Scientist: A tryptophan near the target's C-terminus stands out, offering a broad aromatic surface. The target is the anaerobic benzoate catabolism transcriptional regulator from Enhygromyxa salina, possibly one domain of it.

Target sequence: MDIEERPNWGPSEVELGRHLRQLRLDLSLGEEQVATRSGLQIEVIRALELGQHAADVDTLRSFAQALDMGLGELFTLWERQVLARRWGV

Starting nanobody: QVQLQESGGGLVQAGGSLRLSCAASGNILFIFLMGWYRQAPGKERELVAGISYSGSTKYADSVKGRFTISRDNAKNTVYLQMNSLKPEDTAVYYCAVLAVDDRYPFGLEDYWGQGTQVTVSS

The two are predicted to dock like this:
């Protein structure tokens, strides 16, 4: 199947990382606060937000819990950005 | 690995109806979008209808008012109700899914069905 014949739904670690960063900033949380709440090293937080770290499910779940949300809620909020980019809403 | 199982195609007279179904299974963490594309002989594949996890929809102008997309998130299944079918709707219809595979939670992957034939006779 030609890539031109598929939805261009996009990406990748960079877009998820951007989403994670925006969620943190929207809650007025610093990188250190998320590291403390999640139990992740601050270098992991920074790399996740830059899309430079291939996180497993448990790492993403820990990040979401530091924001007081489940992993499903994190993805549901990401859906809005996907729709805005793809369908103009 | 994610698999899509399509059903519901067939032959129908103009003005008739068909209902397509597509069930997604496998290593799925989250399905953002589900939808249907179609490809008629000699033509490029086009989006027919899509539906998001939250229920937002998008339709091709040529099917608005005649086709209705819906999804059952508990079953990871998408449906396309096709009413008032026209010969121009004749095509192979492909289910498409944009999902997070639980092996690669940072990546979004496109998954495609093998296609089901819809033929509308005049």
């Amino acid at each position: 199947m030609d890539i031109e014949e598929r939805p261009n739904w996009g990406p990748s670690e960079v877009e998820l990382g951007r989403h994670l960063r925006q969620l943190r900033l929207d809650l007025s949380l610093g990188e250190e606060q998320v590291a403390t709440r999640s139990g992740l090293q601050i270098e992991v937080i920074r790399a996740l937000e830059l899309g430079q770290h291939a996180a497993d499910v448990d790492t993403l779940r820990s990040f979401a819990q530091a924001l007081d949300m489940g992993l499903g809620e994190l993805f549901t909020l990401w859906e809005r950005q996907v729709l805005a980019r793809r369908w103009g809403v | 690995q994610v698999q899509l199982q399509e059903s519901g195609g067939g032959l129908v007279q103009a003005g008739g109806s068909l209902r397509l179904s597509c069930a997604a299974s496998g290593n799925i963490l989250f399905i953002f979008l589900m939808g249907w594309y179609r490809q008629a002989p000699g033509k490029e594949r086009e989006l027919v209808a899509g539906i998001s996890y939250s229920g937002s929809t998008k339709y091709a102008d040529s099917v608005k008012g005649r086709f209705t997309i819906s999804r059952d998130n508990a079953k990871n299944t998408v449906y396309l109700q096709m009413n008032s079918l026209k010969p121009e709707d004749t095509a192979v219809y492909y289910c498409a899914v944009l999902a997070v595979d639980d092996r690669y939670p940072f990546g979004l992957e496109d998954y495609w069905g093998q296609g089901t034939q819809v033929t509308v006779s005049s």

How do they meet?

Colleague: That tryptophan, Trp87, lies against the binder's Leu33 and Lys58. Among the binder's three recognition loops, CDR1 covers target Phe75, CDR2 hydrogen-bonds to target Glu79, and CDR3 reaches a largely nonpolar patch around target Leu16. All structures and binding effects here are computed, not measured in a laboratory. Each candidate modifies the baseline, the best binder so far.

Scientist: What about aspartate in place of Phe30 and lysine in place of Ser56?

Colleague: Predicted affinity falls sharply. In the baseline, CDR1's Phe30 rests on target Phe75, while CDR2's Ser56 grazes target Leu83 and Trp87. Trading an aromatic contact for a charge may hurt, but the candidate cannot be placed reliably.

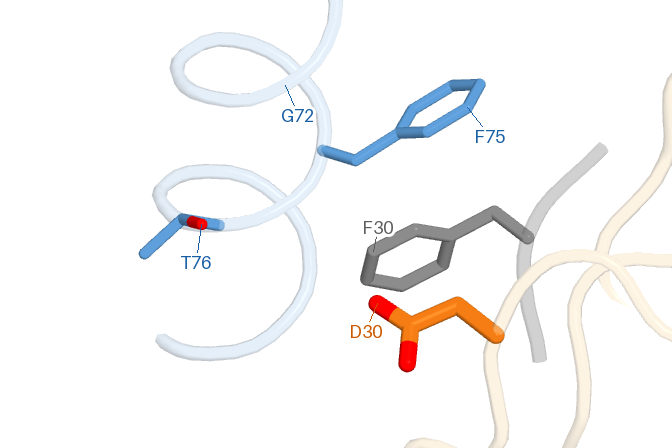
Aspartate in place of Phe30 near target Phe75, with the old side chain gray, the new orange and target residues blue. The close-ups each come from a single predicted structure, whose polar contacts are dashed; a bond that most other predictions lack is treated as absent in the text.

Scientist: And serine in place of Phe30, phenylalanine in place of Tyr53 and asparagine in place of Leu108?

Colleague: That scores below the baseline. The binder sits differently, with its Phe53 against target Phe75, while positions 30 and 108 let go of target Phe75 and Pro11. One new nonpolar contact apparently cannot make up for those losses.

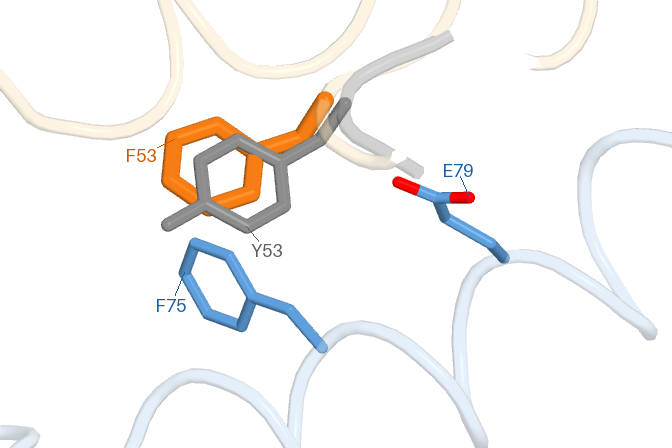
Phenylalanine in place of Tyr53 near target Phe75 and Glu79, with the old binder overlaid on the new pose.

Scientist: Methionine in place of Leu33, with tryptophan in place of Phe106?

Colleague: The predicted effect is negative. In a different pose, CDR3's residue 106 leaves the target's Leu16 patch for its Arg86 and Trp87, perhaps because tryptophan is too bulky. Residue 33 exchanges target Trp9 for Val82.

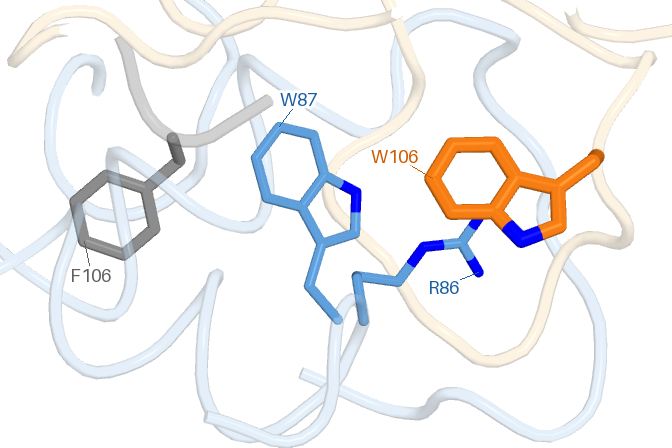
Tryptophan in place of Phe106 near target Arg86 and Trp87, with the old binder overlaid on the new pose.

Scientist: How about serine in place of Gly50 and phenylalanine in place of Leu98?

Colleague: It is far less likely to bind, by the model. CDR2's Gly50 ordinarily brushes target Trp87, and CDR3's Leu98 meets target Trp9. Both grow, but without a dependable pose, crowding is only a guess.

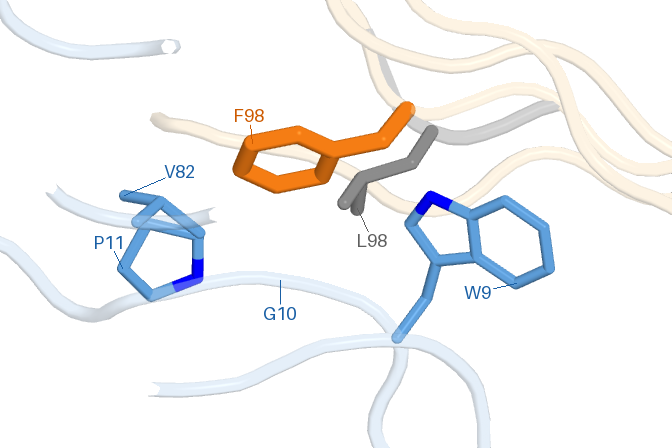
Phenylalanine in place of Leu98 near target Trp9 and Val82.

Scientist: Tyrosine in place of both Leu29 and Ile51, plus glycine in place of Ser56?

Colleague: This is computed to be unfavorable. Tyr29 adds target Val57 to its partners, and residue 51 still only skims target Trp87. The binder shifts, however, and its Pro105 loses target Leu60, possibly offsetting the gains.

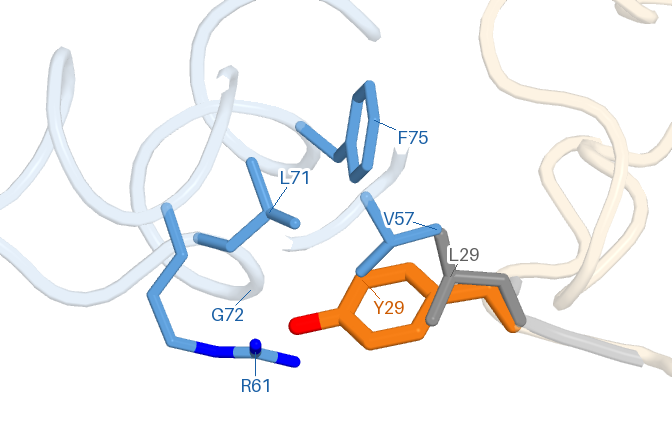
Tyrosine in place of Leu29 near target Val57, Leu71 and Phe75.

Scientist: What of proline in place of Gly50 and threonine in place of Asp110?

Colleague: Predicted affinity falls. Pro50 presses against target Trp87, but CDR3's residue 110 leaves target Trp9. The pose moves, breaking binder Ser54's side-chain hydrogen bond to target Glu79, a plausible cost.

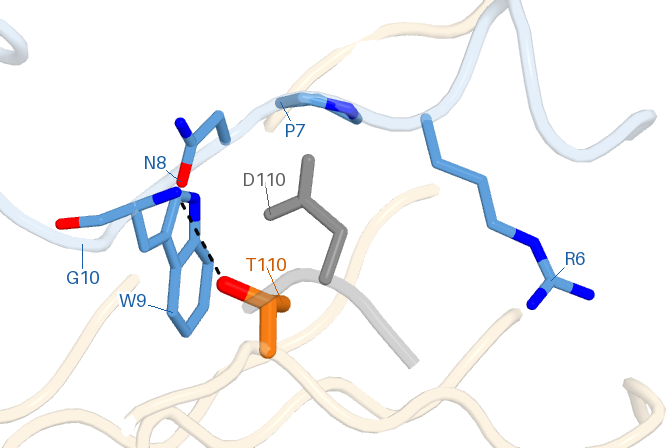
Threonine in place of Asp110 near target Pro7 and Trp9.

Scientist: Arginine in place of Gly107, with glutamate in place of Asp110?

Colleague: Predicted affinity rises, making this the baseline. Where aspartate lies against target Trp9, the longer glutamate forms a salt bridge with target Arg86. Arg107 adds only glancing contact, while binder residues 106 and 108 gain backbone hydrogen bonds to target Ser12. These polar links probably help, though neither change is isolated.

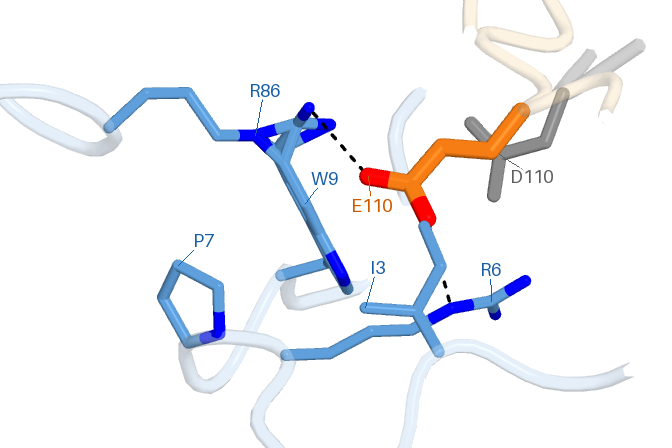
Glutamate in place of Asp110 near target Trp9 and Arg86.

Scientist: And tyrosine in place of Phe30, with glycine in place of Leu98?

Colleague: That scores far below the baseline, and no reliable pose emerges. Glycine removes the side chain that now rests on target Arg86, and tyrosine adds a hydroxyl to the ring that meets target Phe75. Either could be responsible.

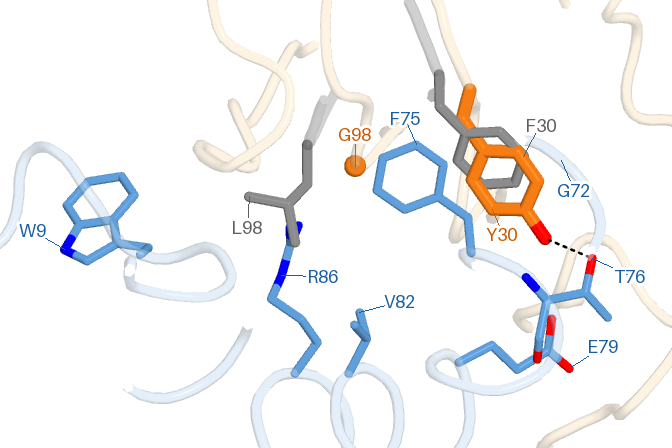
Tyrosine in place of Phe30 and glycine in place of Leu98, with target Phe75 and Arg86.

Scientist: Isoleucine in place of Ser56, and arginine in place of Tyr104?

Colleague: The predicted effect is positive, and both carry forward. Ile56 settles against target Leu83, which serine merely grazes. CDR3's residue 104 has no lasting target contact either way, so the hydrophobic pairing is the likelier, though unproven, explanation.

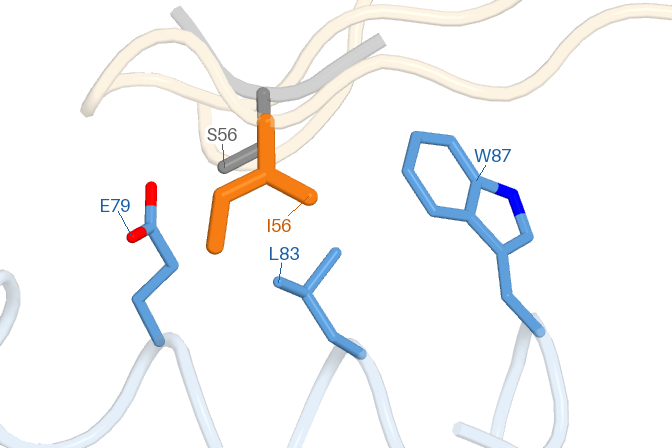
Isoleucine in place of Ser56 near target Leu83 and Trp87.

Scientist: What about leucine in place of Phe32 and proline in place of Leu98?

Colleague: Predicted affinity falls steeply. CDR1's Phe32 spans target Phe75, Trp78, Glu79 and Val82, a surface leucine hardly reaches. Pro98 loses target Arg86 and may also distort the loop's backbone.

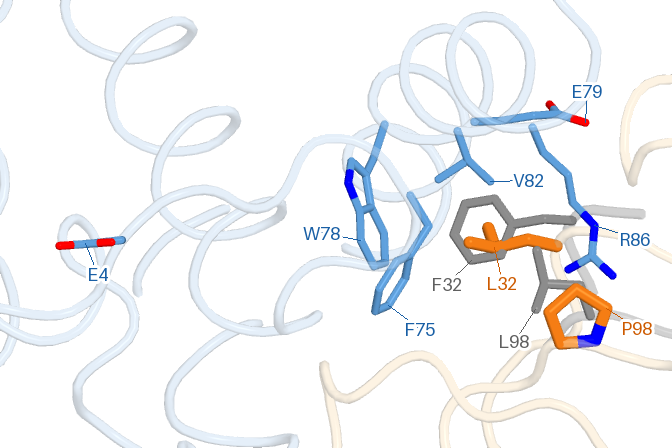
Leucine in place of Phe32 and proline in place of Leu98, with target Phe75, Trp78 and Arg86.

Scientist: Isoleucine in place of Leu98, with tyrosine in place of Glu110?

Colleague: The pair is computed to be strongly unfavorable. Both positions leave target Arg86, Ile98 for target Gly10 and Tyr110 for target Arg6, Pro7 and Pro11. Neutral tyrosine cannot keep the salt bridge, and the shifted binder also loses Phe32's contact with target Phe75.

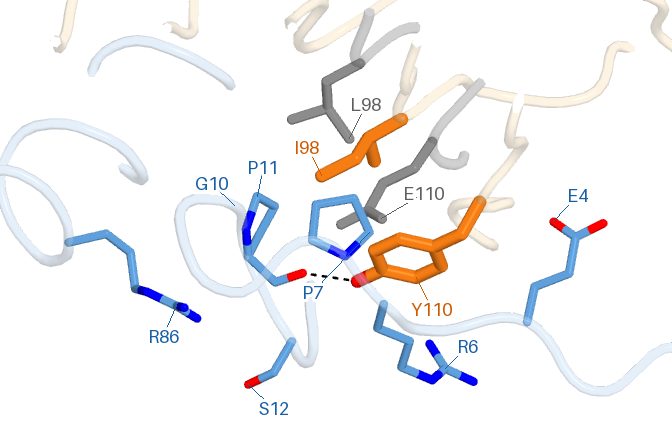
Tyrosine in place of Glu110 and isoleucine in place of Leu98, with target Arg6, Gly10 and Arg86.

Scientist: How about asparagine in place of Ser52 and isoleucine in place of Glu110?

Colleague: By the model, it is much less likely to bind. CDR2's Ser52 hydrogen-bonds to target Glu79, whereas asparagine only leans on it. Ile110 trades the salt bridge for contact with target Arg6 and Trp9, so both positions lose their polar links.

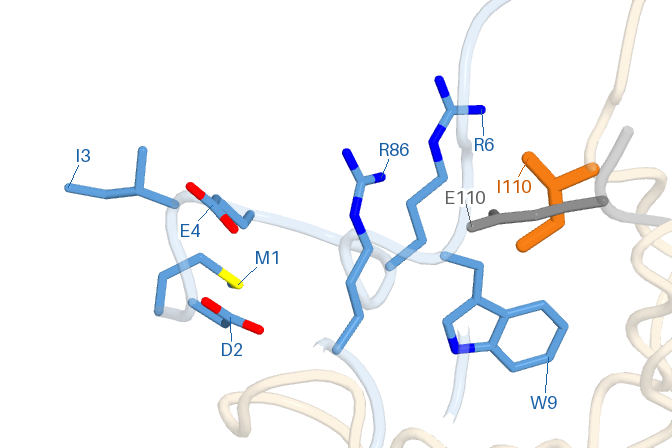
Isoleucine in place of Glu110 near target Arg6, Trp9 and Arg86.

Scientist: And histidine in place of Ser52, with asparagine in place of Glu110?

Colleague: The predicted effect is strongly negative. Histidine may be too large beside target Glu79, and asparagine lacks the charge to pair with target Arg86, but the pose is too uncertain to confirm either idea.

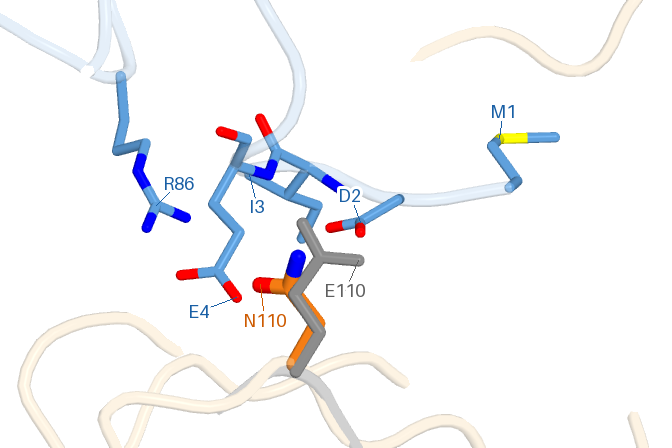
Asparagine in place of Glu110 near target Ile3 and Arg86, with the candidate overlaid on the baseline pose.

Scientist: Phenylalanine in place of Gly50, with tyrosine in place of Leu98?

Colleague: This candidate scores far below the baseline. Phe50 gains fuller contact with target Trp87, while Tyr98 leaves target Arg86 for Pro7 and Trp9. The rings seem to displace the binder, whose Ser52 loses its hydrogen bond to target Glu79.

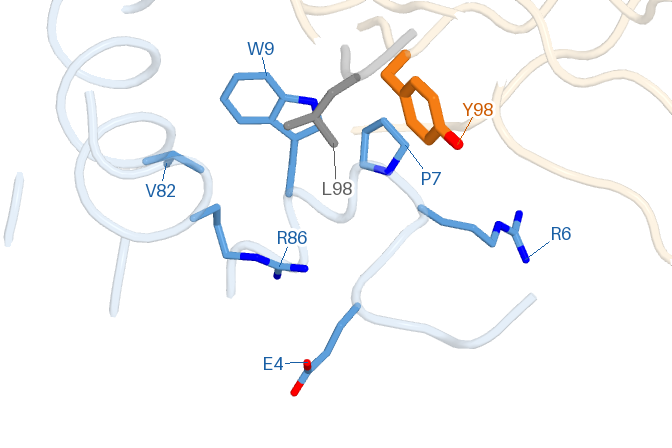
Tyrosine in place of Leu98 near target Pro7, Trp9 and Arg86.

Scientist: What of glycine in place of Ser52 and isoleucine in place of Leu98?

Colleague: Predicted affinity falls. Ile98 keeps target Arg86 and adds Trp9, but glycine has no hydroxyl to offer target Glu79 and only skims Leu83. That loss may outweigh the gains, including a hydrogen bond from binder Tyr37 to target Arg86.

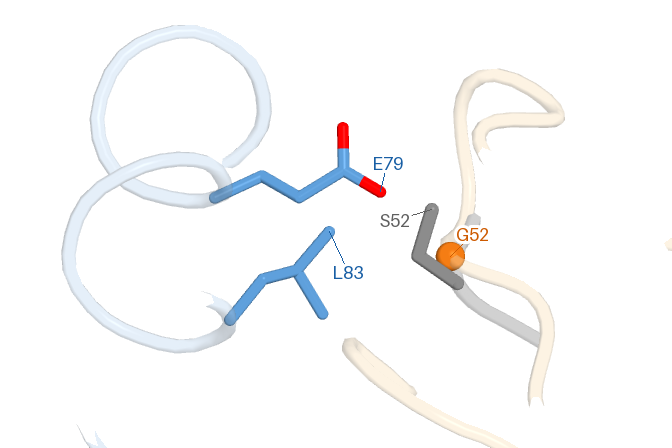
Glycine in place of Ser52 near target Glu79 and Leu83.

Scientist: Isoleucine in place of Leu33, serine in place of Asp102 and leucine in place of Phe106?

Colleague: Together they are computed to be favorable, and all are kept. Leu106 retains phenylalanine's contacts and adds target Leu60, suggesting a better fit in that patch, while binder Leu108 gains target Val82. Ile33 still meets target Leu83, Arg86 and Trp87, and residue 102 still brushes target Val57. No single change can take the credit.

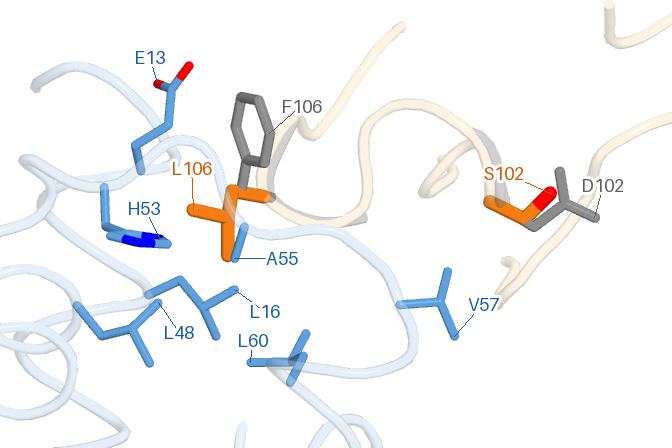
Leucine in place of Phe106 and serine in place of Asp102, with target Leu16, Val57 and Leu60.

Scientist: How about serine in place of Gly50, with glycine in place of both Leu98 and Ser102?

Colleague: Predicted affinity falls a long way, so the baseline stands. Glycine at 98 removes the side chain lying against target Arg86, serine at 50 adds bulk beside target Trp87, and the new glycines may loosen CDR3. With no trustworthy pose, the cause stays open.

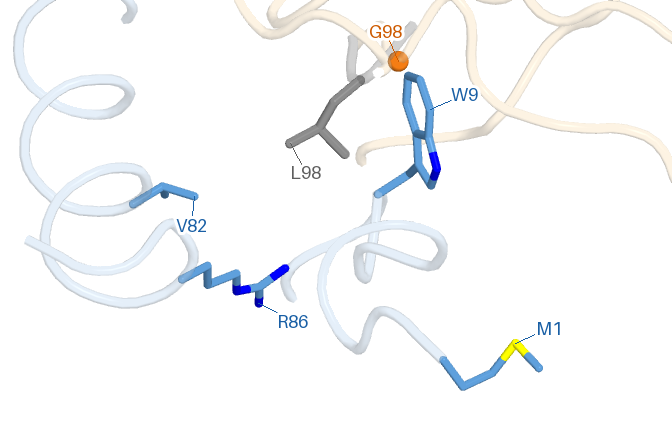
Glycine in place of Leu98 near target Trp9, Val82 and Arg86.

Scientist: Which design comes out best overall?

Colleague: The current baseline, carrying Ile33, Ile56, Ser102, Arg104, Leu106, Arg107 and Glu110. It scores far above the start and has a confidently predicted interface.

Its sequence: QVQLQESGGGLVQAGGSLRLSCAASGNILFIFIMGWYRQAPGKERELVAGISYSGITKYADSVKGRFTISRDNAKNTVYLQMNSLKPEDTAVYYCAVLAVDSRRPLRLEEYWGQGTQVTVSS

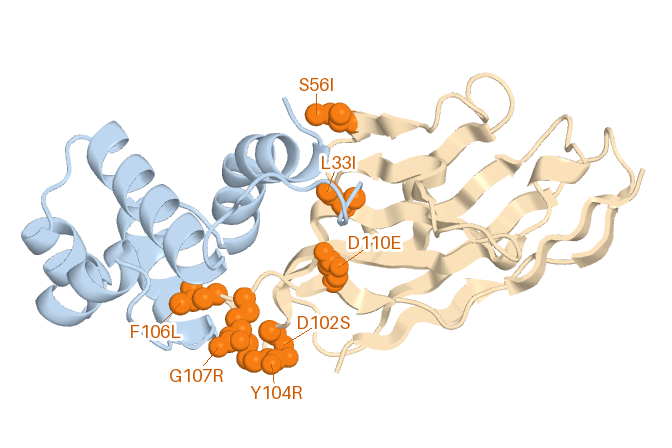
The final complex, with the target pale blue, the binder pale orange and side chains differing from the start as orange spheres.

Scientist: So what does this target want from a binder?

Colleague: The predictions favor nonpolar cover for target Phe75 from binder Leu29, Phe30, Phe32 and Val100. They also favor aliphatic side chains elsewhere: isoleucines at 33 and 56 against target Leu83, and leucine at 106 by target Leu16 and Leu60.

The preferred polar links are a small hydroxyl at 52, alongside Ser54, for target Glu79, and backbone hydrogen bonds from 106 and 108 to target Ser12. Glutamate at 110 pairs with target Arg86, which binder Leu98 also contacts, and in the final model Arg107 forms a salt bridge with target Glu13.

The predictions discourage enlarging Gly50, putting tryptophan at 106, removing the charge at 110, or replacing Phe30, Phe32, Ser52 or Leu98. Because every candidate combines changes, each of these preferences remains an inference.